# A two-helix minibinder against glycine cleavage system H protein

The starting design is a 63-residue minibinder that lays two helices across an acidic face of a bacterial glycine cleavage system H protein. Every structure and binding outcome described here is computed rather than measured.

Target sequence: MKPENYLFAESHEWANVADEGGDKVATVGISAHAVEALTDLVYMDLPDVGDTVTAGESFGEVESVKATSDMFSPVDGEIIAVNTDLPDNLETLNDDPYAAGWIIKVKLSSEDSLSKLMDFETYEKQCSE

Starting design: HKIKNRKLRRRIIRQLVHPEVARLFGEFLREKELANGGASEEERRLGLVRIMRETFKRIKAQV

Co-folded model of the target and the binder:
């Protein structure tokens, strides 16, 4: 699945923003490039529903056999859903990072941070040398 | 607070996981040595990933 309408942070997190009942809700994950760079995933530390996230600040952590990496929120808001099955099914991030590999859903408190994110084509260009 | 508790929990989980993975992976390698004369690089990689995932899962459930 290609994330053609997603927004991307330089730290490799993606946001897919949709209107849900008068609210803006961002689904957030990490890119295929981030998953590939981490290699074999072994652990994730996830936040809780109700937690507040701020753009650029860590909301969780992912660990591979190679490295541990923070996941930084691309958006500002309140977490309204967490993919709690994902830590027990980490291969999902390898197989489908842009759909089944979603990590959190955030009810946006502001859209100001969205202007700092890249579109997919810009992000892909950054990742290719 | 929630973030503070999460960071402390994460540190505790790692402190418990690392020795247990070392023990289990050592047992895995000894078993492979006895059965097959050793593990290939791919077998070592897959075994370590499996052991780490299961050990994190088990320890996380306890803390």
């Amino acid at each position: 699945m290609k994330p053609e309408n997603y927004l991307f942070a330089e730290s490799h997190e993606w946001a897919n923003v949709a209107d849900e009942g008068g609210d803006k809700v961002a689904t957030v994950g990490i890119s295929a490039h981030a998953v590939e760079a981490l290699t074999d995933l072994v652990y994730m530390d996830l936040p809780d529903v109700g937690d507040t996230v701020t753009a650029g600040e860590s909301f969780g952590e992912v660990e591979s056999v190679k490295a541990t990496s923070d996941m930084f929120s691309p958006v500002d808001g309140e977490i309204i859903a967490v993919n709690t099955d994902l830590p027990d099914n980490l291969e999902t991030l390898n197989d489908d990072p842009y759909a089944a590999g979603w990590i959190i859903k955030v009810k946006l408190s502001s859209e100001d941070s969205l202007s700092k994110l890249m579109d997919f084509e810009t992000y892909e260009k950054q990742c290719s040398e | 607070h929630k973030i503070k508790n999460r960071k402390l929990r994460r540190r505790i989980i790692r402190q418990l996981v690392h020795p247990e993975v070392a023990r289990l992976f050592g047992e895995f390698l000894r078993e492979k040595e006895l059965a097959n004369g050793g593990a290939s690089e791919e077998e070592r990689r897959l075994g370590l990933v499996r052991i780490m995932r299961e050990t994190f899962k088990r320890i996380k459930a306890q803390v």

On binder helix 1, K2, R6, R10 and R14 form salt bridges with the target's carboxylates at D48, D45, E61 and E63. On helix 2, M52, R53 and F56 gather around target V42, with F56 also reaching target Y43 and E63. Binder R45 and V49 meet target D40, and binder K57 rests against target D88.

Each variant carries one mutation and is compared with its parent, the best design so far, called the incumbent.

## The acidic strands and the patch around target V42

With H18Y, the binder is predicted to bind the target more tightly. H18, on helix 1, has no steady partner, whereas the longer tyrosine lies against target E63 and hydrogen bonds to it. Binder R6 and R14 also gain packing on target P47 and Y43, respectively. This variant becomes the incumbent.

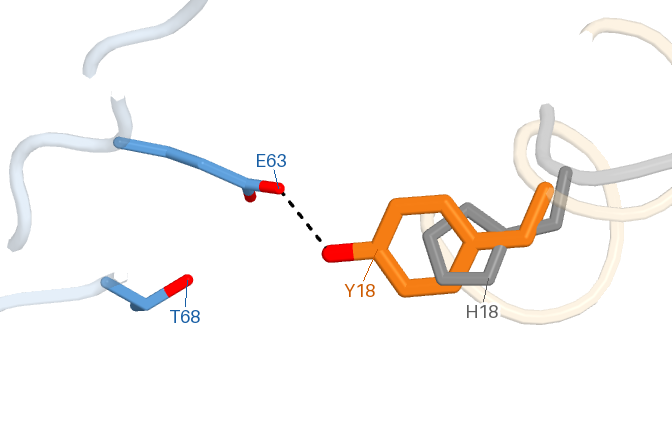
H18Y is shown with the old side chain in gray, the new one in orange, and target E63 and T68 in blue. Throughout, dashed lines are the polar contacts of just the one model drawn; the description keeps to bonds found in a majority of the models.

R53Y leaves the modelled hold on the target far looser than the incumbent's. On helix 2, R53 touches target V42 and hydrogen bonds to the backbone of target L41. Tyrosine packs against target V42 and L90 but loses that bond, which the added packing apparently cannot replace. R53 stays.

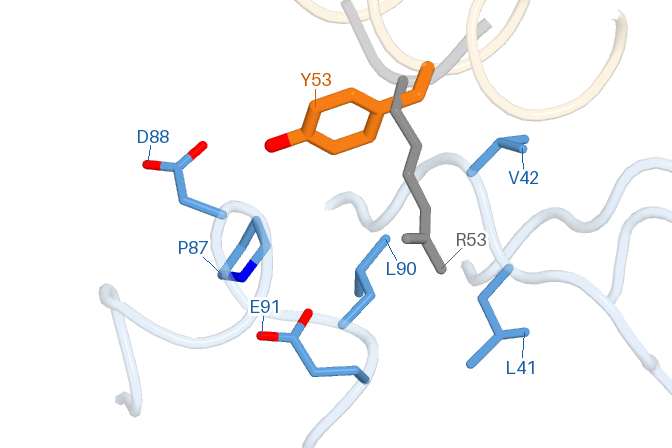
R53Y is shown with target L41, V42 and L90.

The predicted grip of the R6P variant loosens. In the incumbent, R6 pairs with target D45, hydrogen bonds to the target backbone at L46 and touches target P47. Proline keeps none of these contacts and, lacking an amide hydrogen, may also disturb helix 1. The variant is dropped.

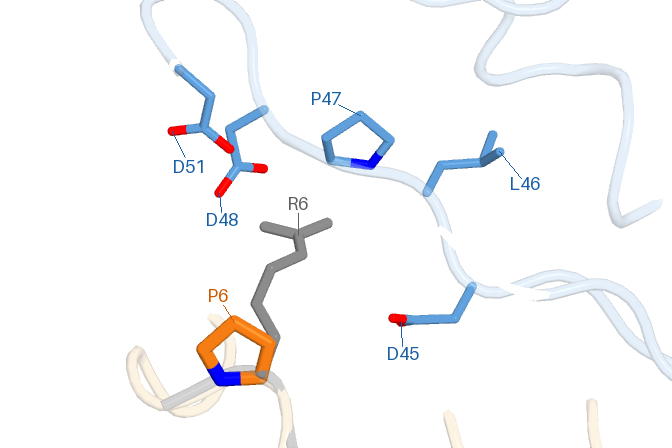
R6P is shown with target D45, L46 and P47.

Computed binding after M52E is much weaker. Methionine covers the nonpolar target residues V42 and V65. Glutamate still reaches the first, but brings a negative charge close to target E63. Repulsion and the cost of partly burying a carboxylate probably both contribute, and M52 is retained.

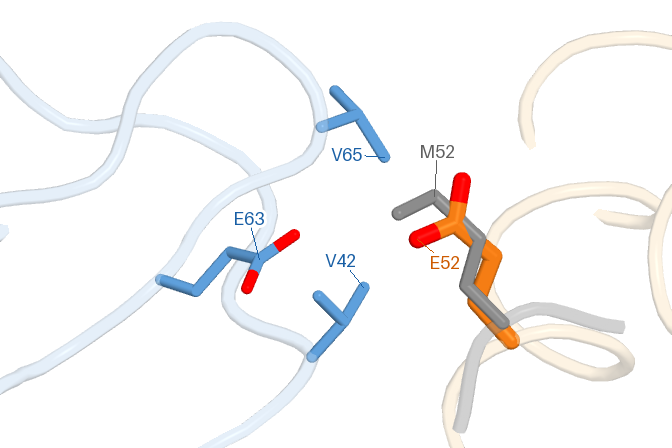
M52E is shown with target V42, E63 and V65.

With R14N, the binder is expected to bind less tightly. R14 lies against target Y43 and bridges target E61 and E63, while the short, neutral asparagine makes no lasting contact. Binder R10 turns from target D45 toward Y43 and E63, apparently without making up the loss. The incumbent stands.

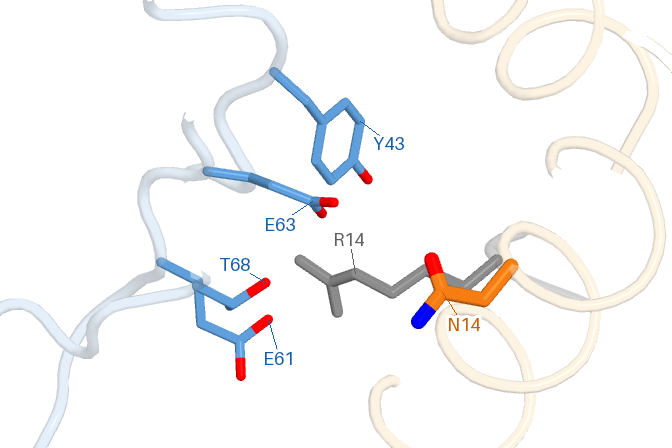
R14N is shown with target Y43, E61 and E63.

R9P leaves the predicted hold about as it was. R9 only grazes target D45, and proline has no steady contact. The binder shifts, however: its K7 meets target D45 and its L8 meets target Y43, while its R6 and R10 lose contacts with target D45. The new contacts may offset the lost ones. The mutation is not kept.

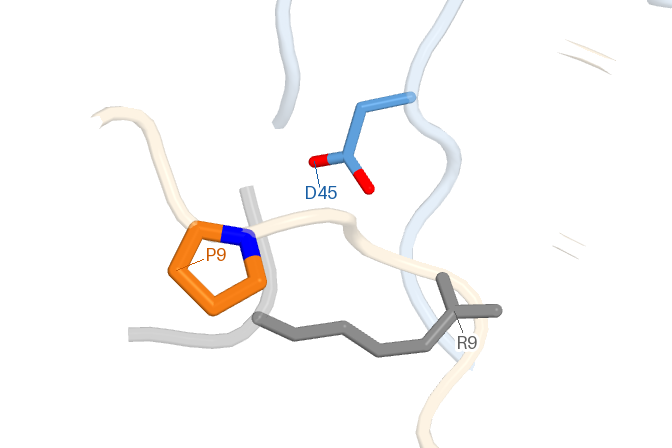
R9P is shown with target D45.

The modelled grip of the F56L variant loosens sharply. Leucine still touches target V42 and Y43 but no longer reaches target E63, and binder Y18 loses its hydrogen bond to that glutamate. Binder R10 and R14 lose some packing too. The ring seems to support its neighbours as well as fill space, and leucine is rejected.

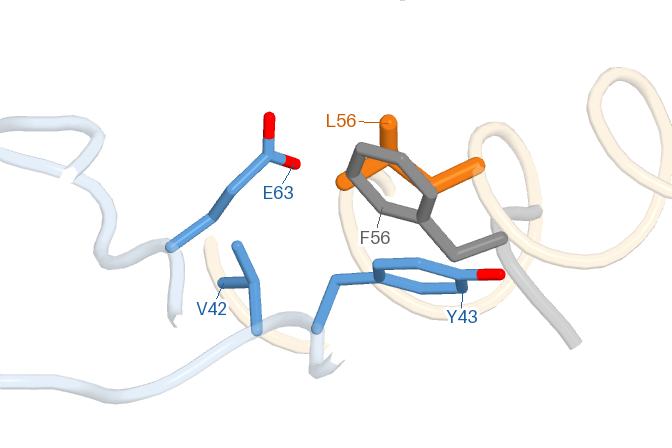
F56L is shown with target V42, Y43 and E63.

## Further along helix 1, and the loop at target D40

Predicted binding after A22R is about the same. Neither side chain engages the target from this helix 1 position, although binder Y18 loses its packing on target E63. Even against an acidic target, a positive charge seems to need a partner within reach. A22 remains.

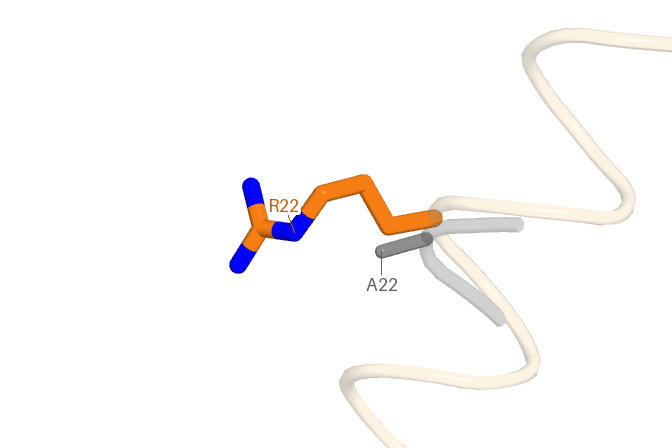
A22R is shown with no target residue close enough to draw.

With R45P, the binder is predicted to bind far less tightly. Binder R45 packs against target D40 and forms a salt bridge with it. Proline does neither and may distort helix 2, two effects this variant cannot separate. A new salt bridge between binder R53 and target E91 does not rescue it, and R45 stays.

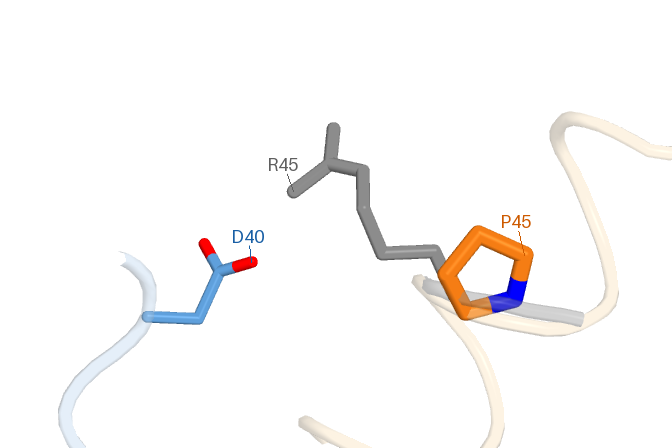
R45P is shown with target D40.

V49Y leaves the computed hold looser than the incumbent's. Valine touches target D40, and tyrosine extends to target V42 and V65 as well. Yet binder R53, one helical turn away, gives up its hydrogen bond to the target L41 backbone and pairs with target E91. The ring may crowd out a more useful interaction, and valine is kept.

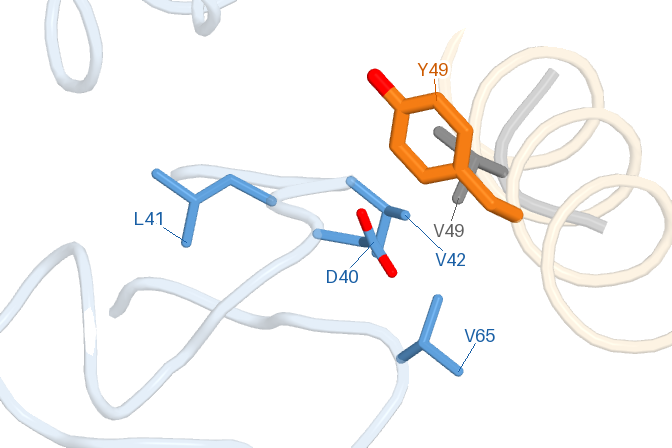
V49Y is shown with target D40, L41, V42 and V65.

## Around target E63 and Y43

The predicted grip of the Y18F variant loosens. Without the hydroxyl, the ring cannot hydrogen bond to target E63 and only brushes it. Contacts appear elsewhere, including a salt bridge from binder R10 to target D70, but the result suggests that the hydroxyl supplies much of tyrosine's value. Y18 stays.

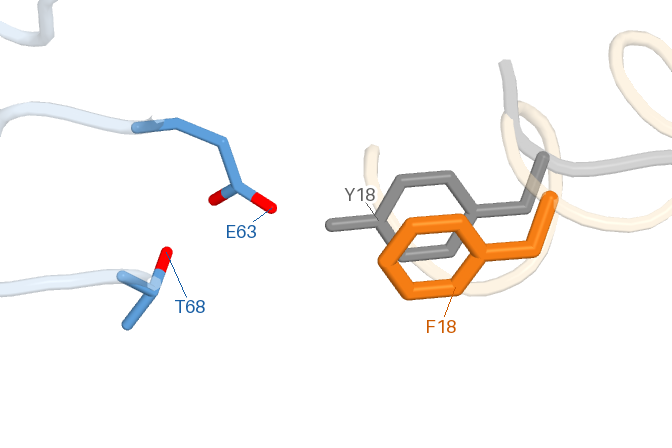
Y18F is shown with target E63 and T68.

Modelled binding after F56Y is stronger. Tyrosine preserves the ring's packing on target V42, Y43 and E63 and adds a hydrogen bond to E63. That carboxylate now accepts a bond from a tyrosine on each helix, the likely source of the gain. The new incumbent carries H18Y and F56Y.

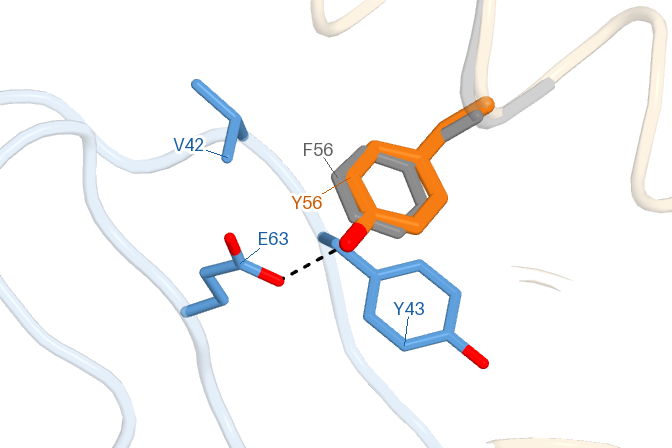
F56Y is shown with target V42, Y43 and E63.

With K60A, the binder is expected to bind about as tightly as before. Near the end of helix 2, K60 only skims target Y43, P87 and D88, and alanine has no steady contact. Such glancing contacts seem to contribute little. The incumbent is unchanged.

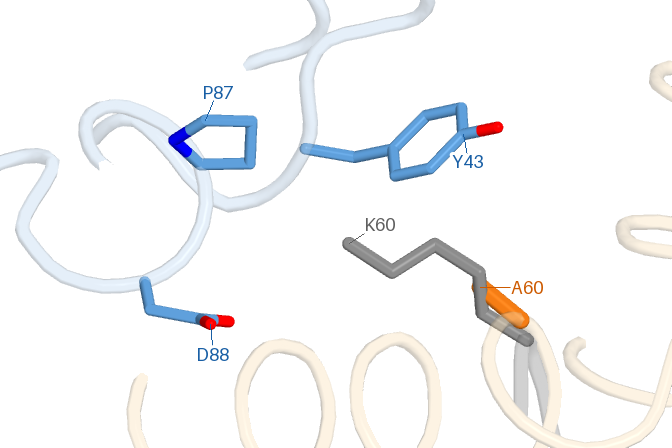
K60A is shown with target Y43, P87 and D88.

R53Q leaves the predicted hold essentially as it was. Like arginine, glutamine touches target V42 and hydrogen bonds to the target L41 backbone. Together with R53Y, this suggests that the position needs the hydrogen bond more than the charge. The incumbent keeps R53.

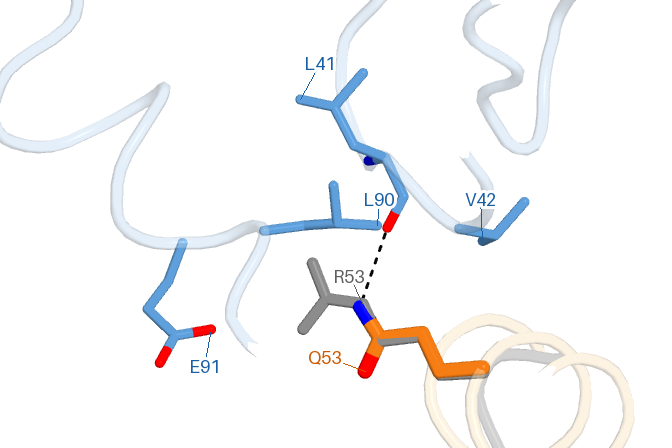
R53Q is shown with target L41 and V42.

The computed grip of the R14N variant, now built on the incumbent with Y56, loosens greatly. Asparagine again gives up target Y43, E61 and E63. Binder R10 again loses its salt bridge to target D45 and touches target Y43, but gains no bridge to E63 this time, which may explain the larger penalty. R14 is retained.

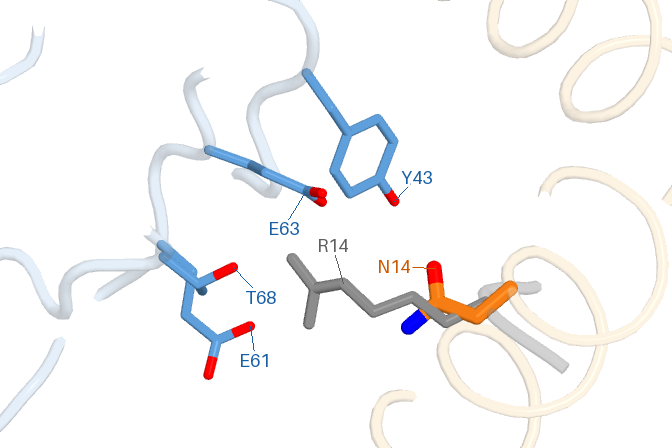
R14N is shown with target Y43, E61, E63 and T68.

## Across the strands, from target D45 to E63

Predicted binding after R6L is much weaker. In this incumbent, R6 pairs with target D45, touches target P47 and hydrogen bonds to the target F59 backbone. Leucine merely grazes target D45. Because leucine suits a helix, lost arginine contacts are a likelier common cause for R6L and R6P than helix disruption. R6 stays.

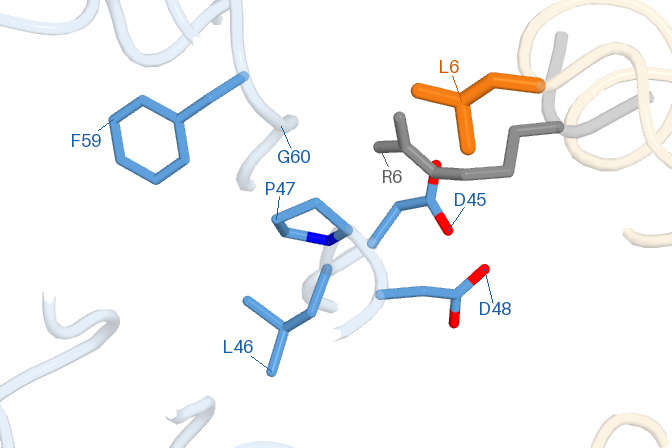
R6L is shown with target D45, P47 and F59.

With Y56M, the modelled binder holds the target far less tightly. Methionine keeps contact with target Y43 but loses target V42 and E63, including the hydrogen bond, and binder L48 comes away from target V65. As with leucine, a nonpolar chain seems a poor substitute for a ring here. Y56 remains.

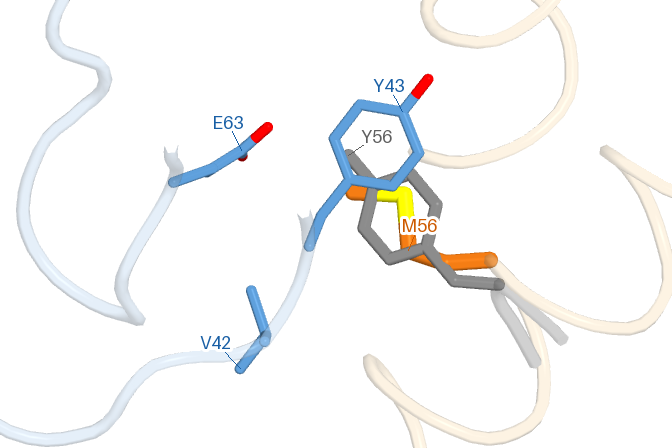
Y56M is shown with target V42, Y43 and E63.

Y18W leaves the expected hold far looser. Tryptophan makes no steady contact, so both the packing and the hydrogen bond at target E63 disappear. Its bulkier ring can donate a hydrogen bond, but presumably cannot place that donor where tyrosine does. Despite a new salt bridge from binder K2 to target D51, the variant is dropped.

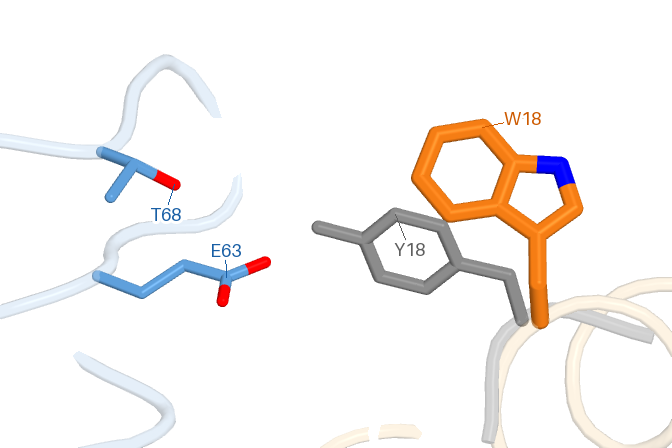
Y18W is shown with target E63 and T68.

The predicted grip of the R10M variant tightens. Arginine forms salt bridges with target D45 and E61, whereas methionine packs against target Y43 and D45. Binder K2 gains a salt bridge to target D51 and binder I3 meets target E57, while R6 and R14 lose some contacts. The gain may come from nonpolar packing on the target's tyrosine, from the resettling of helix 1, or from both. R10M is carried forward.

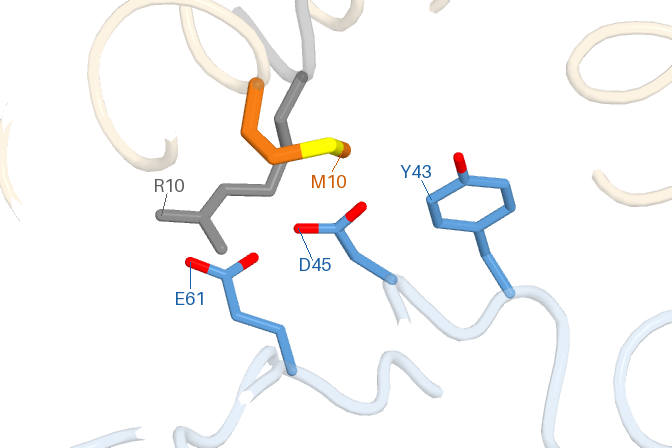
R10M is shown with target Y43, D45 and E61.

## The whole interface

The best design combines R10M, H18Y and F56Y. It is predicted to bind far more strongly than the starting design, and its interface is modelled with confidence.

Final design: HKIKNRKLRMRIIRQLVYPEVARLFGEFLREKELANGGASEEERRLGLVRIMRETYKRIKAQV

In this complex, binder R6 and K7 both pair with target E61 and D70, and binder R9 pairs with target D45. The carboxylates once served by R10 therefore still have charged partners.

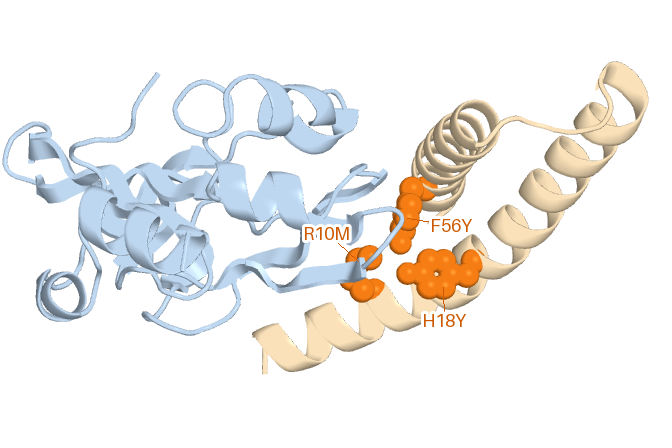
The final complex is shown with the target in pale blue, the binder in pale orange, and the side chains changed by R10M, H18Y and F56Y as orange spheres.

The predictions favor a binder that meets this target's carboxylates with well-placed donors and covers the nonpolar patch between them. On the binder, that means arginines at 6, 14 and 45, and tyrosines at 18 and 56 that hydrogen bond to target E63. Methionine suits position 10, against target Y43, and position 52, over target V42 and V65. Position 49 does better with compact valine than with tyrosine, and position 53 takes arginine or glutamine to reach the target L41 backbone. Positions 9, 22 and 60 tolerate the changes tried.

The predictions disfavor an acid at binder position 52, tyrosine at 53, phenylalanine or tryptophan at 18, loss of the ring at 56, and replacements that strip the arginines at 6, 14 or 45 of their salt bridges.